# Substitutions in a minibinder against a Novosphingobium DUF3828 protein

The target is a DUF3828 domain-containing protein from Novosphingobium.

Target sequence: MSLLAALALAAAPAATPETAIAAIYAPFRSADMKDAAWERPIFTPRLKALIAKWRAVTPSDEVDDLSDFDWLCQCQDWDAGGLHERITARRVLGRGRVMASVSLGIAPGRTERLRFVLKQSGGRWLIDDIFASGFRGGLRASLLKTTAADMALHRKR

Starting binder, a 66-residue minibinder: FQRGLRDVVEEISARLRAAHGGRPITLDDIRAALRAFGERSPGVRFNVDRLERVLAKVLGVPRPPA

A model of the two together, with the target as the first chain:
Amino acid sequence: MSLLAALALAAAPAATPETAIAAIYAPFRSADMKDAAWERPIFTPRLKALIAKWRAVTPSDEVDDLSDFDWLCQCQDWDAGGLHERITARRVLGRGRVMASVSLGIAPGRTERLRFVLKQSGGRWLIDDIFASGFRGGLRASLLKTTAADMALHRKR
Amino acid sequence: FQRGLRDVVEEISARLRAAHGGRPITLDDIRAALRAFGERSPGVRFNVDRLERVLAKVLGVPRPPA
């Protein structure tokens, strides 16, 4: 048996919800983090479409109710050592979707709780919705509401 | 309840306006204020690039293209 055959088999495992959550939070440990959550390639196509509609109405250098914080931590600052995520529950929703509950250590004594709806697409798990303190009915509902409010404010028609 | 970005922008812009007393604020002044804000918040990380973009807009300071 060759080492190359063993390495080839190990090189193509399917991504898991756990590895997707870990990848979501890894950048918060970097001193040079520049991307906001909505700029990252971590969302399903249908959620990306809602984000694109929101961005078409609201310039990136303006702050509205959704851009007042990073969605993934529900915060605008965090511990210099980075965020500490823990998956506390996982529920299969069917149709290639799971709900992953996350307890997130933001800083000493600061914890946020999030629930991610993840959908498998092309061998990866992508965010289809987020339920958290800043999204009472979820991120999808919050995008629809805030986009409509921003459209009314700008009156561009 | 956590401070949002708007509250941080309001604090920093108020400090800059007070320090300048009506004199023009430059992008270098914004960058220095962000460094000072970071020094007042040891052990904390934040999105410096995002804060600079928003502060520049609020204060009417042009930024070069990325």
């Amino acid at each position: 048996m060759s080492l190359l055959a063993a390495l080839a088999l190990a090189a193509a495992p399917a991504a898991t919800p756990e590895t997707a959550i870990a990848a979501i939070y890894a950048p918060f440990r970097s001193a040079d983090m520049k991307d906001a959550a909505w700029e990252r390639p971590i969302f399903t196509p249908r959620l990306k479409a809602l984000i694109a509609k929101w961005r078409a109405v609201t310039p990136s250098d303006e702050v509205d109710d959704l851009s007042d914080f990073d969605w993934l931590c529900q915060c605008q600052d965090w511990d210099a050592g980075g965020l500490h995520e823990r998956i506390t529950a996982r529920r299969v929703l069917g149709r290639g979707r799971v709900m992953a509950s996350v307890s997130l250590g933001i800083a000493p004594g600061r914890t946020e709780r999030l629930r991610f709806v993840l959908k498998q697409s092309g061998g990866r798990w992508l965010i289809d919705d987020i339920f958290a303190s800043g999204f009472r009915g979820g991120l999808r509902a919050s995008l629809l509401k805030t986009t409509a409010a921003d459209m009314a404010l700008h009156r561009k028609r | 309840f956590q401070r949002g970005l708007r509250d941080v922008v309001e604090e920093i812009s108020a400090r800059l306006r007070a320090a300048h007393g009506g004199r023009p604020i430059t992008l270098d002044d914004i960058r220095a204020a962000l460094r000072a804000f970071g020094e007042r918040s040891p052990g904390v990380r934040f999105n410096v690039d995002r804060l600079e973009r928003v502060l520049a807009k609020v204060l009417g300071v042009p930024r070069p293209p990325a």

All structures and outcomes here are computed by a structural model, so they are plausible predictions that no measurement has verified.

## 1. F1->Y and R53->K

Would you keep the mutant with F1->Y and R53->K in the binder, or drop it?

Keep it; predicted binding improves, and this becomes the working design. In helix 3, R53 has no stable contact, whereas K53 rests against the target's D61, a suitable neighbour for a positive side chain. Position 1 makes no lasting contact as either residue. That points toward the lysine, but neither substitution is tested alone.

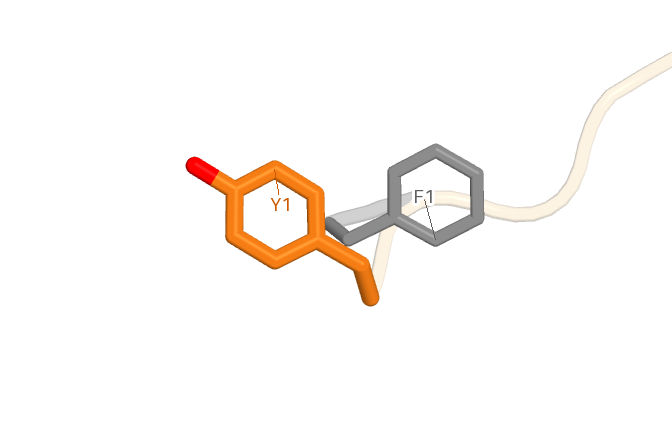
F1->Y, with no target residue near enough to draw; close-ups show old side chains in gray, new ones in orange and target residues in blue. Dashes in these pictures mark polar contacts in a single prediction; the text goes by what most predictions agree on, which may be fewer bonds.

## 2. R3->F

Is the R3->F mutant expected to bind the target worse?

No, about equally, so R3 stays. In the N-terminal loop, R3 grazes the target's Q76, while F3 lies against E112 in a shifted pose. Binder V8 gains contact with target D77, and binder R50 with D68 and F69, but binder L5 loses its hold on D68. The gains and losses seem to cancel.

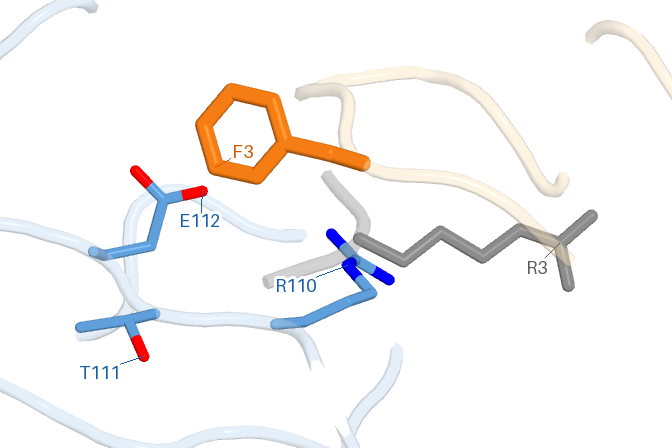
R3->F with target R110, T111 and E112, the old binder overlaid on the new pose.

## 3. L5->Y, V8->A and F46->Y

What do L5->Y, V8->A and F46->Y do to the modelled interaction?

They loosen it greatly and are dropped. In helix 1, Y5 keeps leucine's hydrogen bonds to target D68 and also reaches F69 and Q76, but the smaller A8 loses valine's contact with Q76. Position 46 touches target D77 either way. Binder R6 gives up its salt bridge to D68 while gaining contacts with V63 and D64. These mixed changes do not single out a cause.

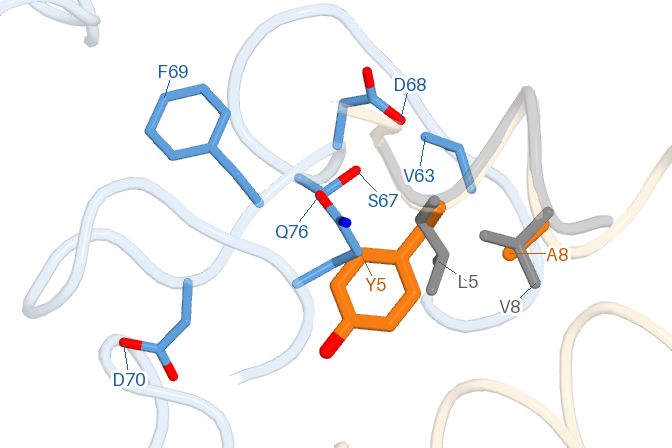
L5->Y and V8->A with target V63, S67, D68, F69, D70 and Q76.

## 4. G43->F

Does G43->F make the binder bind better in the model?

Yes, predicted binding goes up, and F43 joins the working design. In helix 3, glycine offers only a backbone hydrogen bond to target A80. The phenylalanine ring settles among target A36, W38, D68, F69, D70, Q76 and W78, and burying it in this partly aromatic pocket probably drives the gain.

The pose shifts too. Binder L5 and R6 gain contacts with target V63, and binder S41 hydrogen-bonds to Q76, while the R6 salt bridge to D68 and the backbone bond from binder R45 to W78 disappear.

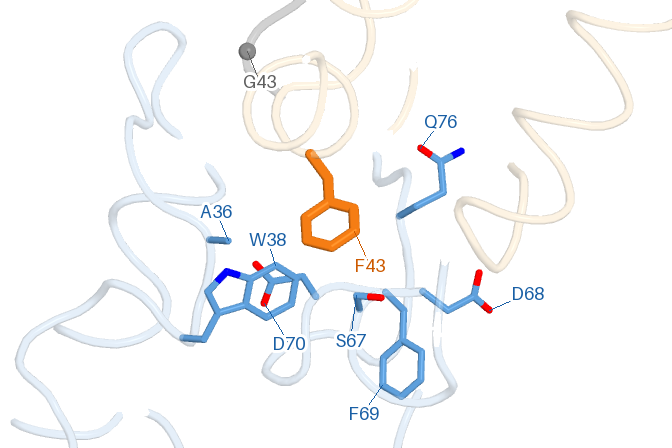
G43->F with target A36, W38, S67, D68, F69, D70 and Q76, the old binder overlaid on the new pose.

## 5. S41->L, F43->H and V44->I

Would you keep or drop the mutant with S41->L, F43->H and V44->I?

Drop it; predicted binding suffers badly. The more polar H43 leaves the pocket and only skims target W78, D79 and A80. L41 cannot reproduce serine's hydrogen bonds to target Q76. In the shifted pose, I44 meets target D77, W78 and D79, where valine only brushed Q76. The vacated pocket is a likely cause, though it is not isolated.

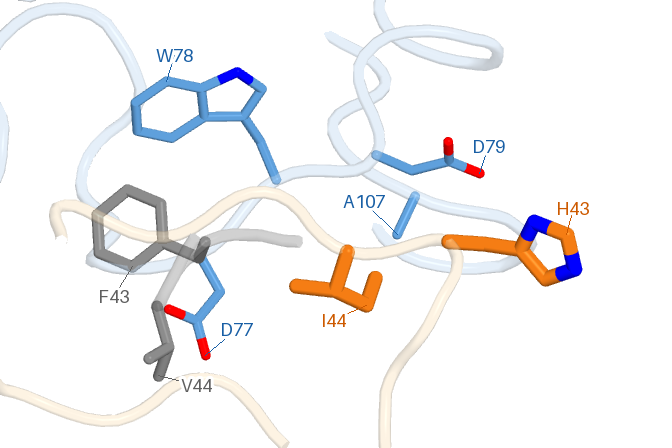
F43->H and V44->I with target D77, W78, D79 and A107, the old binder overlaid on the new pose.

## 6. F46->D

Is the F46->D mutant predicted to bind worse?

Yes, far worse, so F46 stays. In the working design, this helix 3 ring lies along the target loop of M33, K34, D35 and A36. With aspartate, the model finds no reliable placement for the binder. The likely reasons are the loss of a broad nonpolar surface and the arrival of a negative charge near target D35.

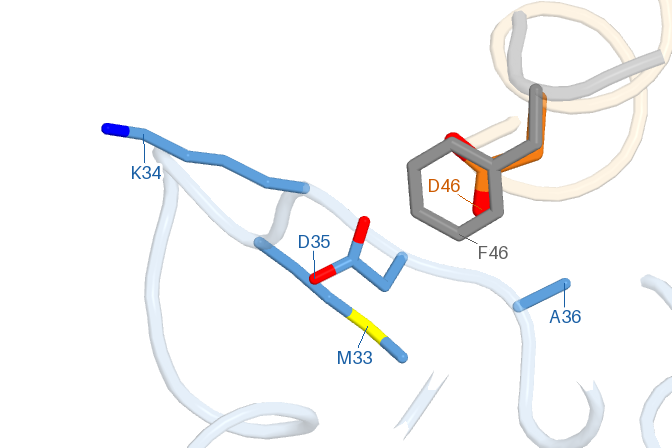
F46->D with target M33, K34, D35 and A36, the mutant overlaid on the earlier pose.

## 7. V8->L and V44->R

How do V8->L and V44->R affect the predicted interaction?

They loosen it sharply and are left behind. Despite its larger size, L8 only grazes target Q76, which valine sits against. R44 trades valine's faint touch on Q76 for a backbone hydrogen bond to target W78. The pose moves, and binder R6 and S41 lose hydrogen bonds to the target backbone, suggesting that the extra bulk unsettles the fit.

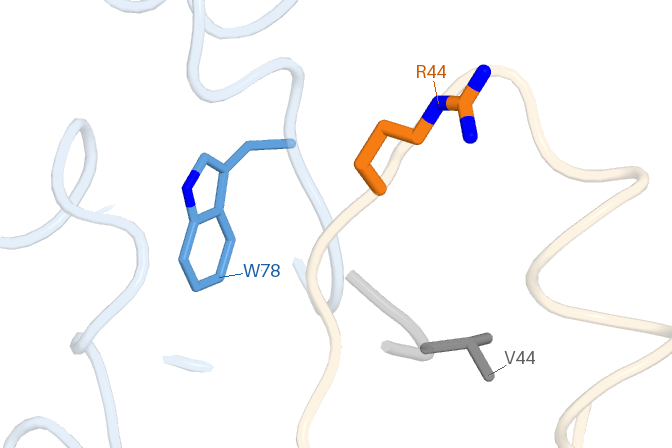
V44->R with target W78, the old binder overlaid on the new pose.

## 8. F43->I and K57->R

Do F43->I and K57->R improve predicted binding?

No, the mutant is expected to bind far worse, and the working design stands. I43 still touches target D70, Q76 and W78 but misses A36, W38, D68 and F69, so a branched side chain seems to fill the pocket poorly. R57 keeps a hydrogen bond to the backbone of target D61 but loses lysine's salt bridges to D61 and E62, despite having the same charge. Either loss could matter.

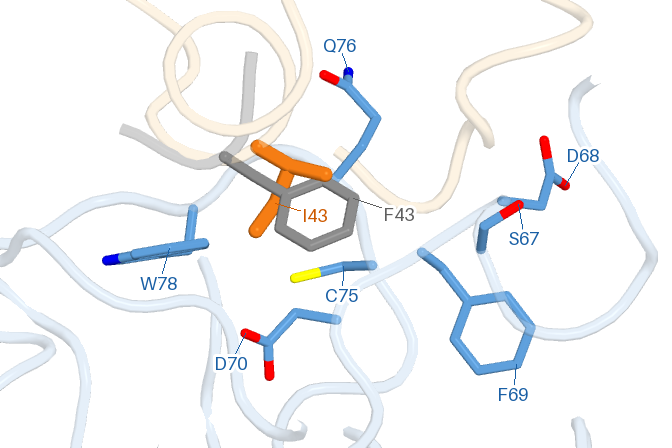
F43->I with target S67, D68, F69, D70, C75, Q76 and W78.

## 9. R6->Q, F43->R and V54->F

Is the mutant with R6->Q, F43->R and V54->F one to keep or to drop?

Drop it; predicted binding falls steeply, and no trustworthy pose emerges. Glutamine removes the charge that pairs R6 with target D65. Arginine replaces the pocket-filling ring with a flexible, charged chain, and phenylalanine adds bulk where V54 meets target D61 and E62. Their separate effects cannot be untangled.

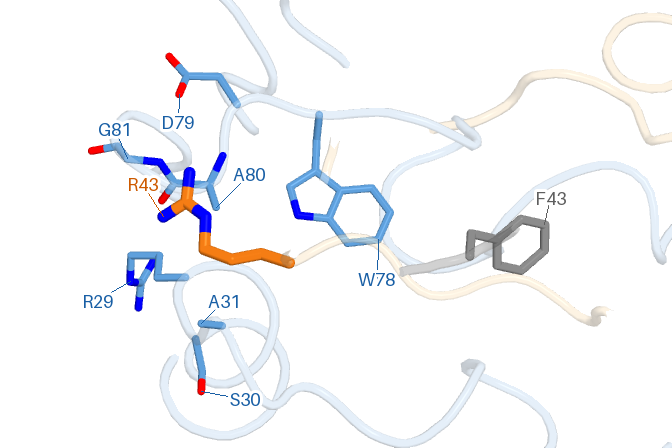
F43->R with target R29, S30, A31, W78, D79, A80 and G81, the mutant overlaid on the earlier pose.

## 10. G4->I

Is G4->I going to weaken binding in the model?

Yes, by a wide margin, so G4 is retained. Just before helix 1, glycine lightly touches target D68 and Q76. Isoleucine presses on D68, and binder R6 regains its salt bridge there, but binder L5 loses target V63. The contacts hardly explain so large a decline. This loop may need glycine's small size or backbone freedom.

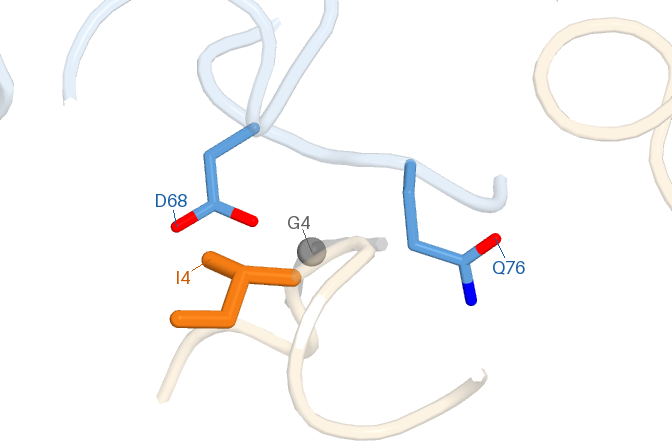
G4->I with target D68 and Q76.

## 11. R3->F, F37->A and R63->L

What happens to the modelled interaction with R3->F, F37->A and R63->L?

It tightens, and all three enter the working design. F3 gives up arginine's backbone hydrogen bond to target Q76 and only brushes C75 and Q76. Binder positions 37, in helix 2, and 63, in the tail, have no lasting target contact before or after.

The clearest gain is at binder Y1, which now hydrogen-bonds to target D68 and lies against F69 and Q74, although binder K53 loses a hydrogen bond to S60. The benefit appears indirect, and no single substitution can be credited. R3->F alone made little difference on an earlier design.

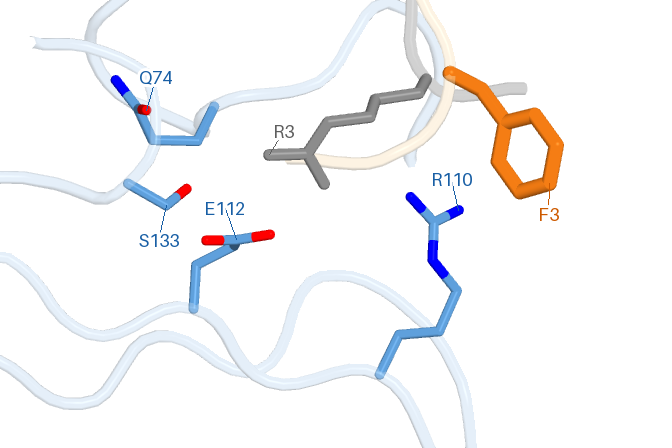
R3->F with target Q74, R110, E112 and S133.

## 12. Y1->F, F46->R and V54->L

Is binding predicted to get better with Y1->F, F46->R and V54->L?

No, it gets much worse, with no dependable pose, and the mutant is discarded. F1 lacks the hydroxyl that tyrosine can offer target D68, and L54 enlarges a side chain resting on target D61 and E62. R46 puts a charge where the ring covered target M33 to A36. Together with F46->D, this hints that neither charge suits position 46, though arginine is not tested alone.

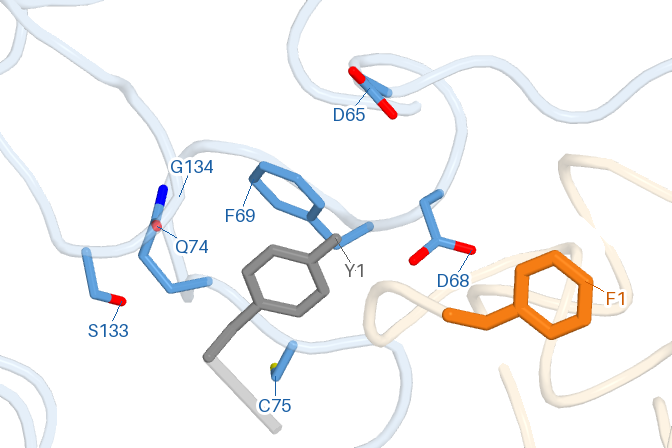
Y1->F with target D65, D68, F69, Q74, C75, S133 and G134, the mutant overlaid on the earlier pose.

## 13. Y1->F and F43->G

Would you keep Y1->F and F43->G, or drop them?

Drop them; computed binding suffers heavily. F1 just grazes target S133, losing tyrosine's contacts with D68, F69, Q74 and G134. G43 makes a backbone hydrogen bond to target Q76 but leaves the pocket empty. Binder L5, R6 and V8 also shed contacts. The result fits the earlier gain from F43, although the missing tyrosine hydroxyl may contribute.

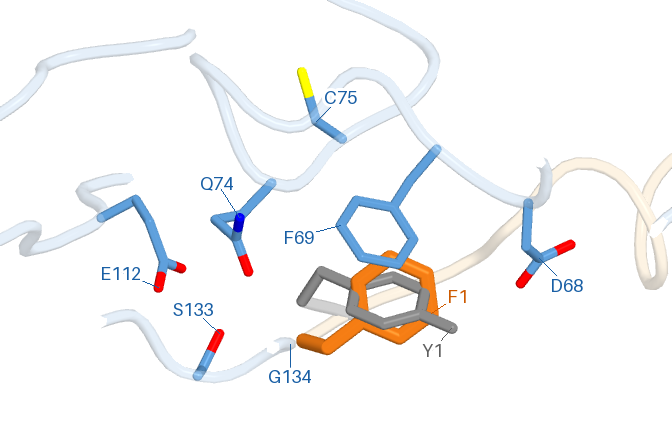
Y1->F with target D68, F69, Q74, C75, E112, S133 and G134.

## 14. F43->W and K53->Y

Is the mutant with F43->W and K53->Y expected to bind worse?

Yes, far worse, and it is set aside. The model cannot place it with confidence. Tryptophan is aromatic but may be too large for the pocket that phenylalanine fills. Tyrosine removes the positive charge of K53 beside target S60 and D61. Either substitution could be responsible.

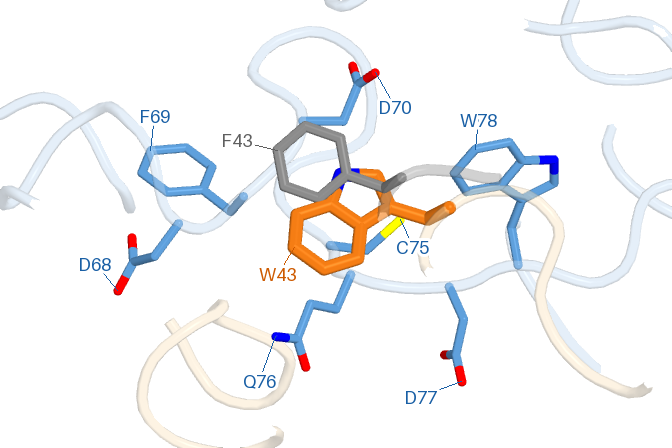
F43->W with target D68, F69, D70, C75, Q76, D77 and W78.

## 15. L5->Q and R6->S

What do L5->Q and R6->S do to the predicted interaction?

They loosen it severely, leaving no credible pose, so both original residues stay. L5 rests on target V63 and D68, and glutamine makes that surface polar. R6 hydrogen-bonds to the backbone of target V63 and D64 and forms a salt bridge with D65. Serine has neither its reach nor its charge, so the pair probably undoes the anchor at the start of helix 1.

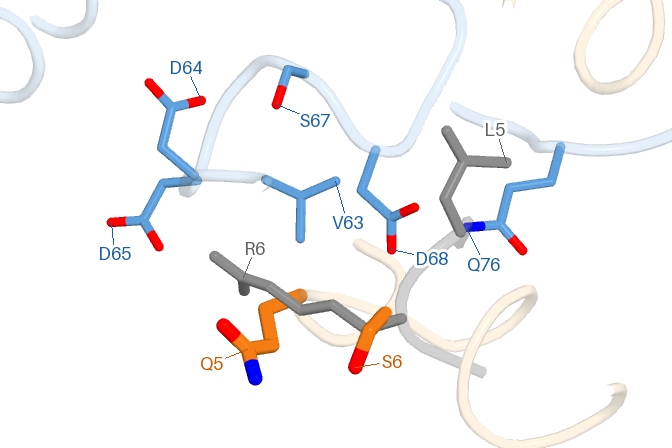
R6->S and L5->Q with target V63, D64, D65, S67, D68 and Q76.

## 16. S41->K

Does S41->K make the binder bind better, according to the model?

No, predicted binding stays about the same, and the working design keeps S41. Serine, in the loop before helix 3, hydrogen-bonds to target Q76. Lysine instead lies against D77, while binder V8 loses Q76 and binder F43 loses D68. A positive charge near the aspartate may compensate, and serine's hydrogen bonds appear replaceable.

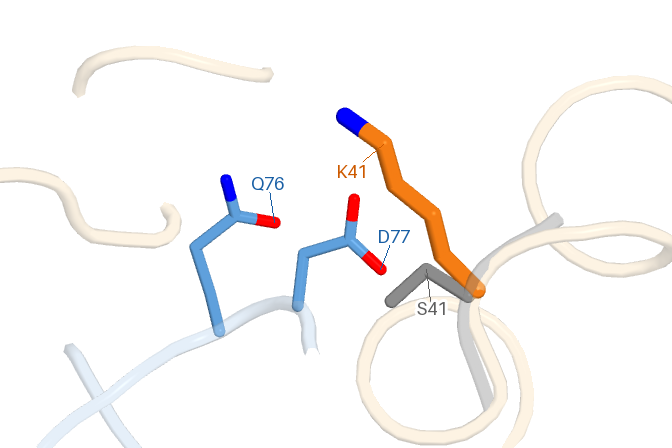
S41->K with target Q76 and D77.

## 17. Y1->M, G22->D and K53->F

Should the mutant with Y1->M, G22->D and K53->F be kept or dropped?

Drop it; predicted binding suffers. M1 holds none of tyrosine's contacts with target D68, F69, Q74, S133 and G134. F53 touches target S60 and D61 as lysine does, but without the complementary charge. Loop position 22 stays out of contact. The loss of Y1 is the most visible change, though its share of the effect is uncertain.

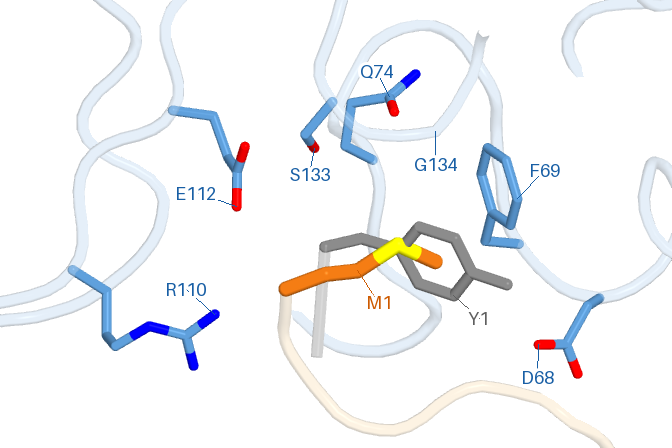
Y1->M with target D68, F69, Q74, R110, E112, S133 and G134.

## 18. N47->V and V54->I

Are N47->V and V54->I going to make modelled binding worse?

Yes, much worse, so neither is kept. Both helix 3 positions gain contact: V47 sits against target W38, which asparagine only skims, and I54 adds target V63 to D61 and E62. However, binder R50 now approaches the like-charged target R55, and binder Y1 loses D68, F69 and Q74. Closer local packing seems to come at a cost across the interface.

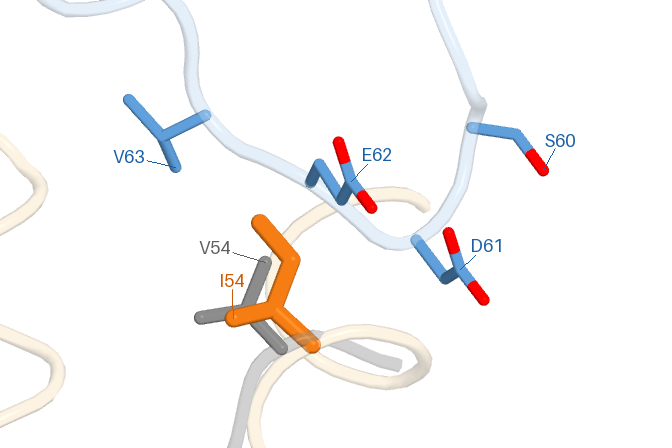
V54->I with target S60, D61, E62 and V63.

## 19. L5->F and R6->F

How does the predicted interaction respond to L5->F and R6->F?

It loosens drastically, no reliable pose is found, and the working design is unchanged. F5 brings a bulkier, rigid ring to where leucine meets target V63 and D68. F6 cannot supply arginine's side-chain hydrogen bonds or its salt bridge to target D65. This acidic loop seems poorly suited to a pair of aromatic rings.

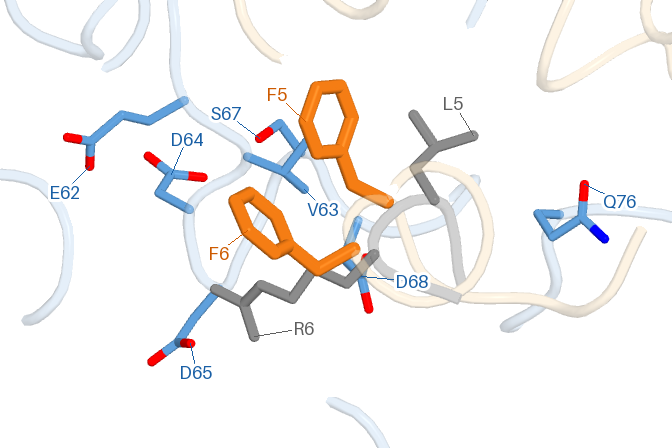
R6->F and L5->F with target E62, V63, D64, D65, S67, D68 and Q76, the mutant overlaid on the earlier pose.

## What the target wants from a binder

The best design overall is mutant 11, which carries F1->Y, R3->F, F37->A, G43->F, R53->K and R63->L. It is predicted to bind far better than the starting binder, with a confidently modelled interface.

Final sequence: YQFGLRDVVEEISARLRAAHGGRPITLDDIRAALRAAGERSPFVRFNVDRLEKVLAKVLGVPLPPA

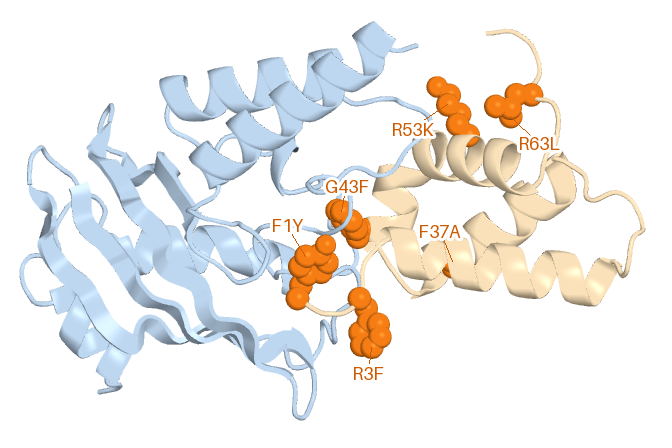
The final complex, with the target in pale blue, the binder in pale orange and side chains that differ from the start as orange spheres.

The predictions favor phenylalanine at binder position 43, in the pocket lined by target W38, F69 and W78, and at position 46, along target M33 to A36. Both are supported by single substitutions, as is glycine at position 4.

Along the target's acidic loop, they favor positive side chains: binder R6 by target D65, K53 by D61, and K57 by D61 and E62, with R50 hydrogen-bonding to the backbone of P59 and E62. Modest nonpolar residues complete the fit, with binder L5 on target V63 and D68, V8 on Q76, and V54 on D61 and E62. Binder Y1 adds a ring against target F69 and a hydrogen bond to D68. These preferences are less certain because they rest on modelled contacts and combined substitutions. Position 41 accepts serine or lysine.

The predictions argue against emptying or reshaping the pocket residue at binder position 43, putting a charge at 46, removing the charge at 6, or adding bulk at 4, 5 or 54. Extra contact at one position is a poor guide when it costs the binder its hold elsewhere.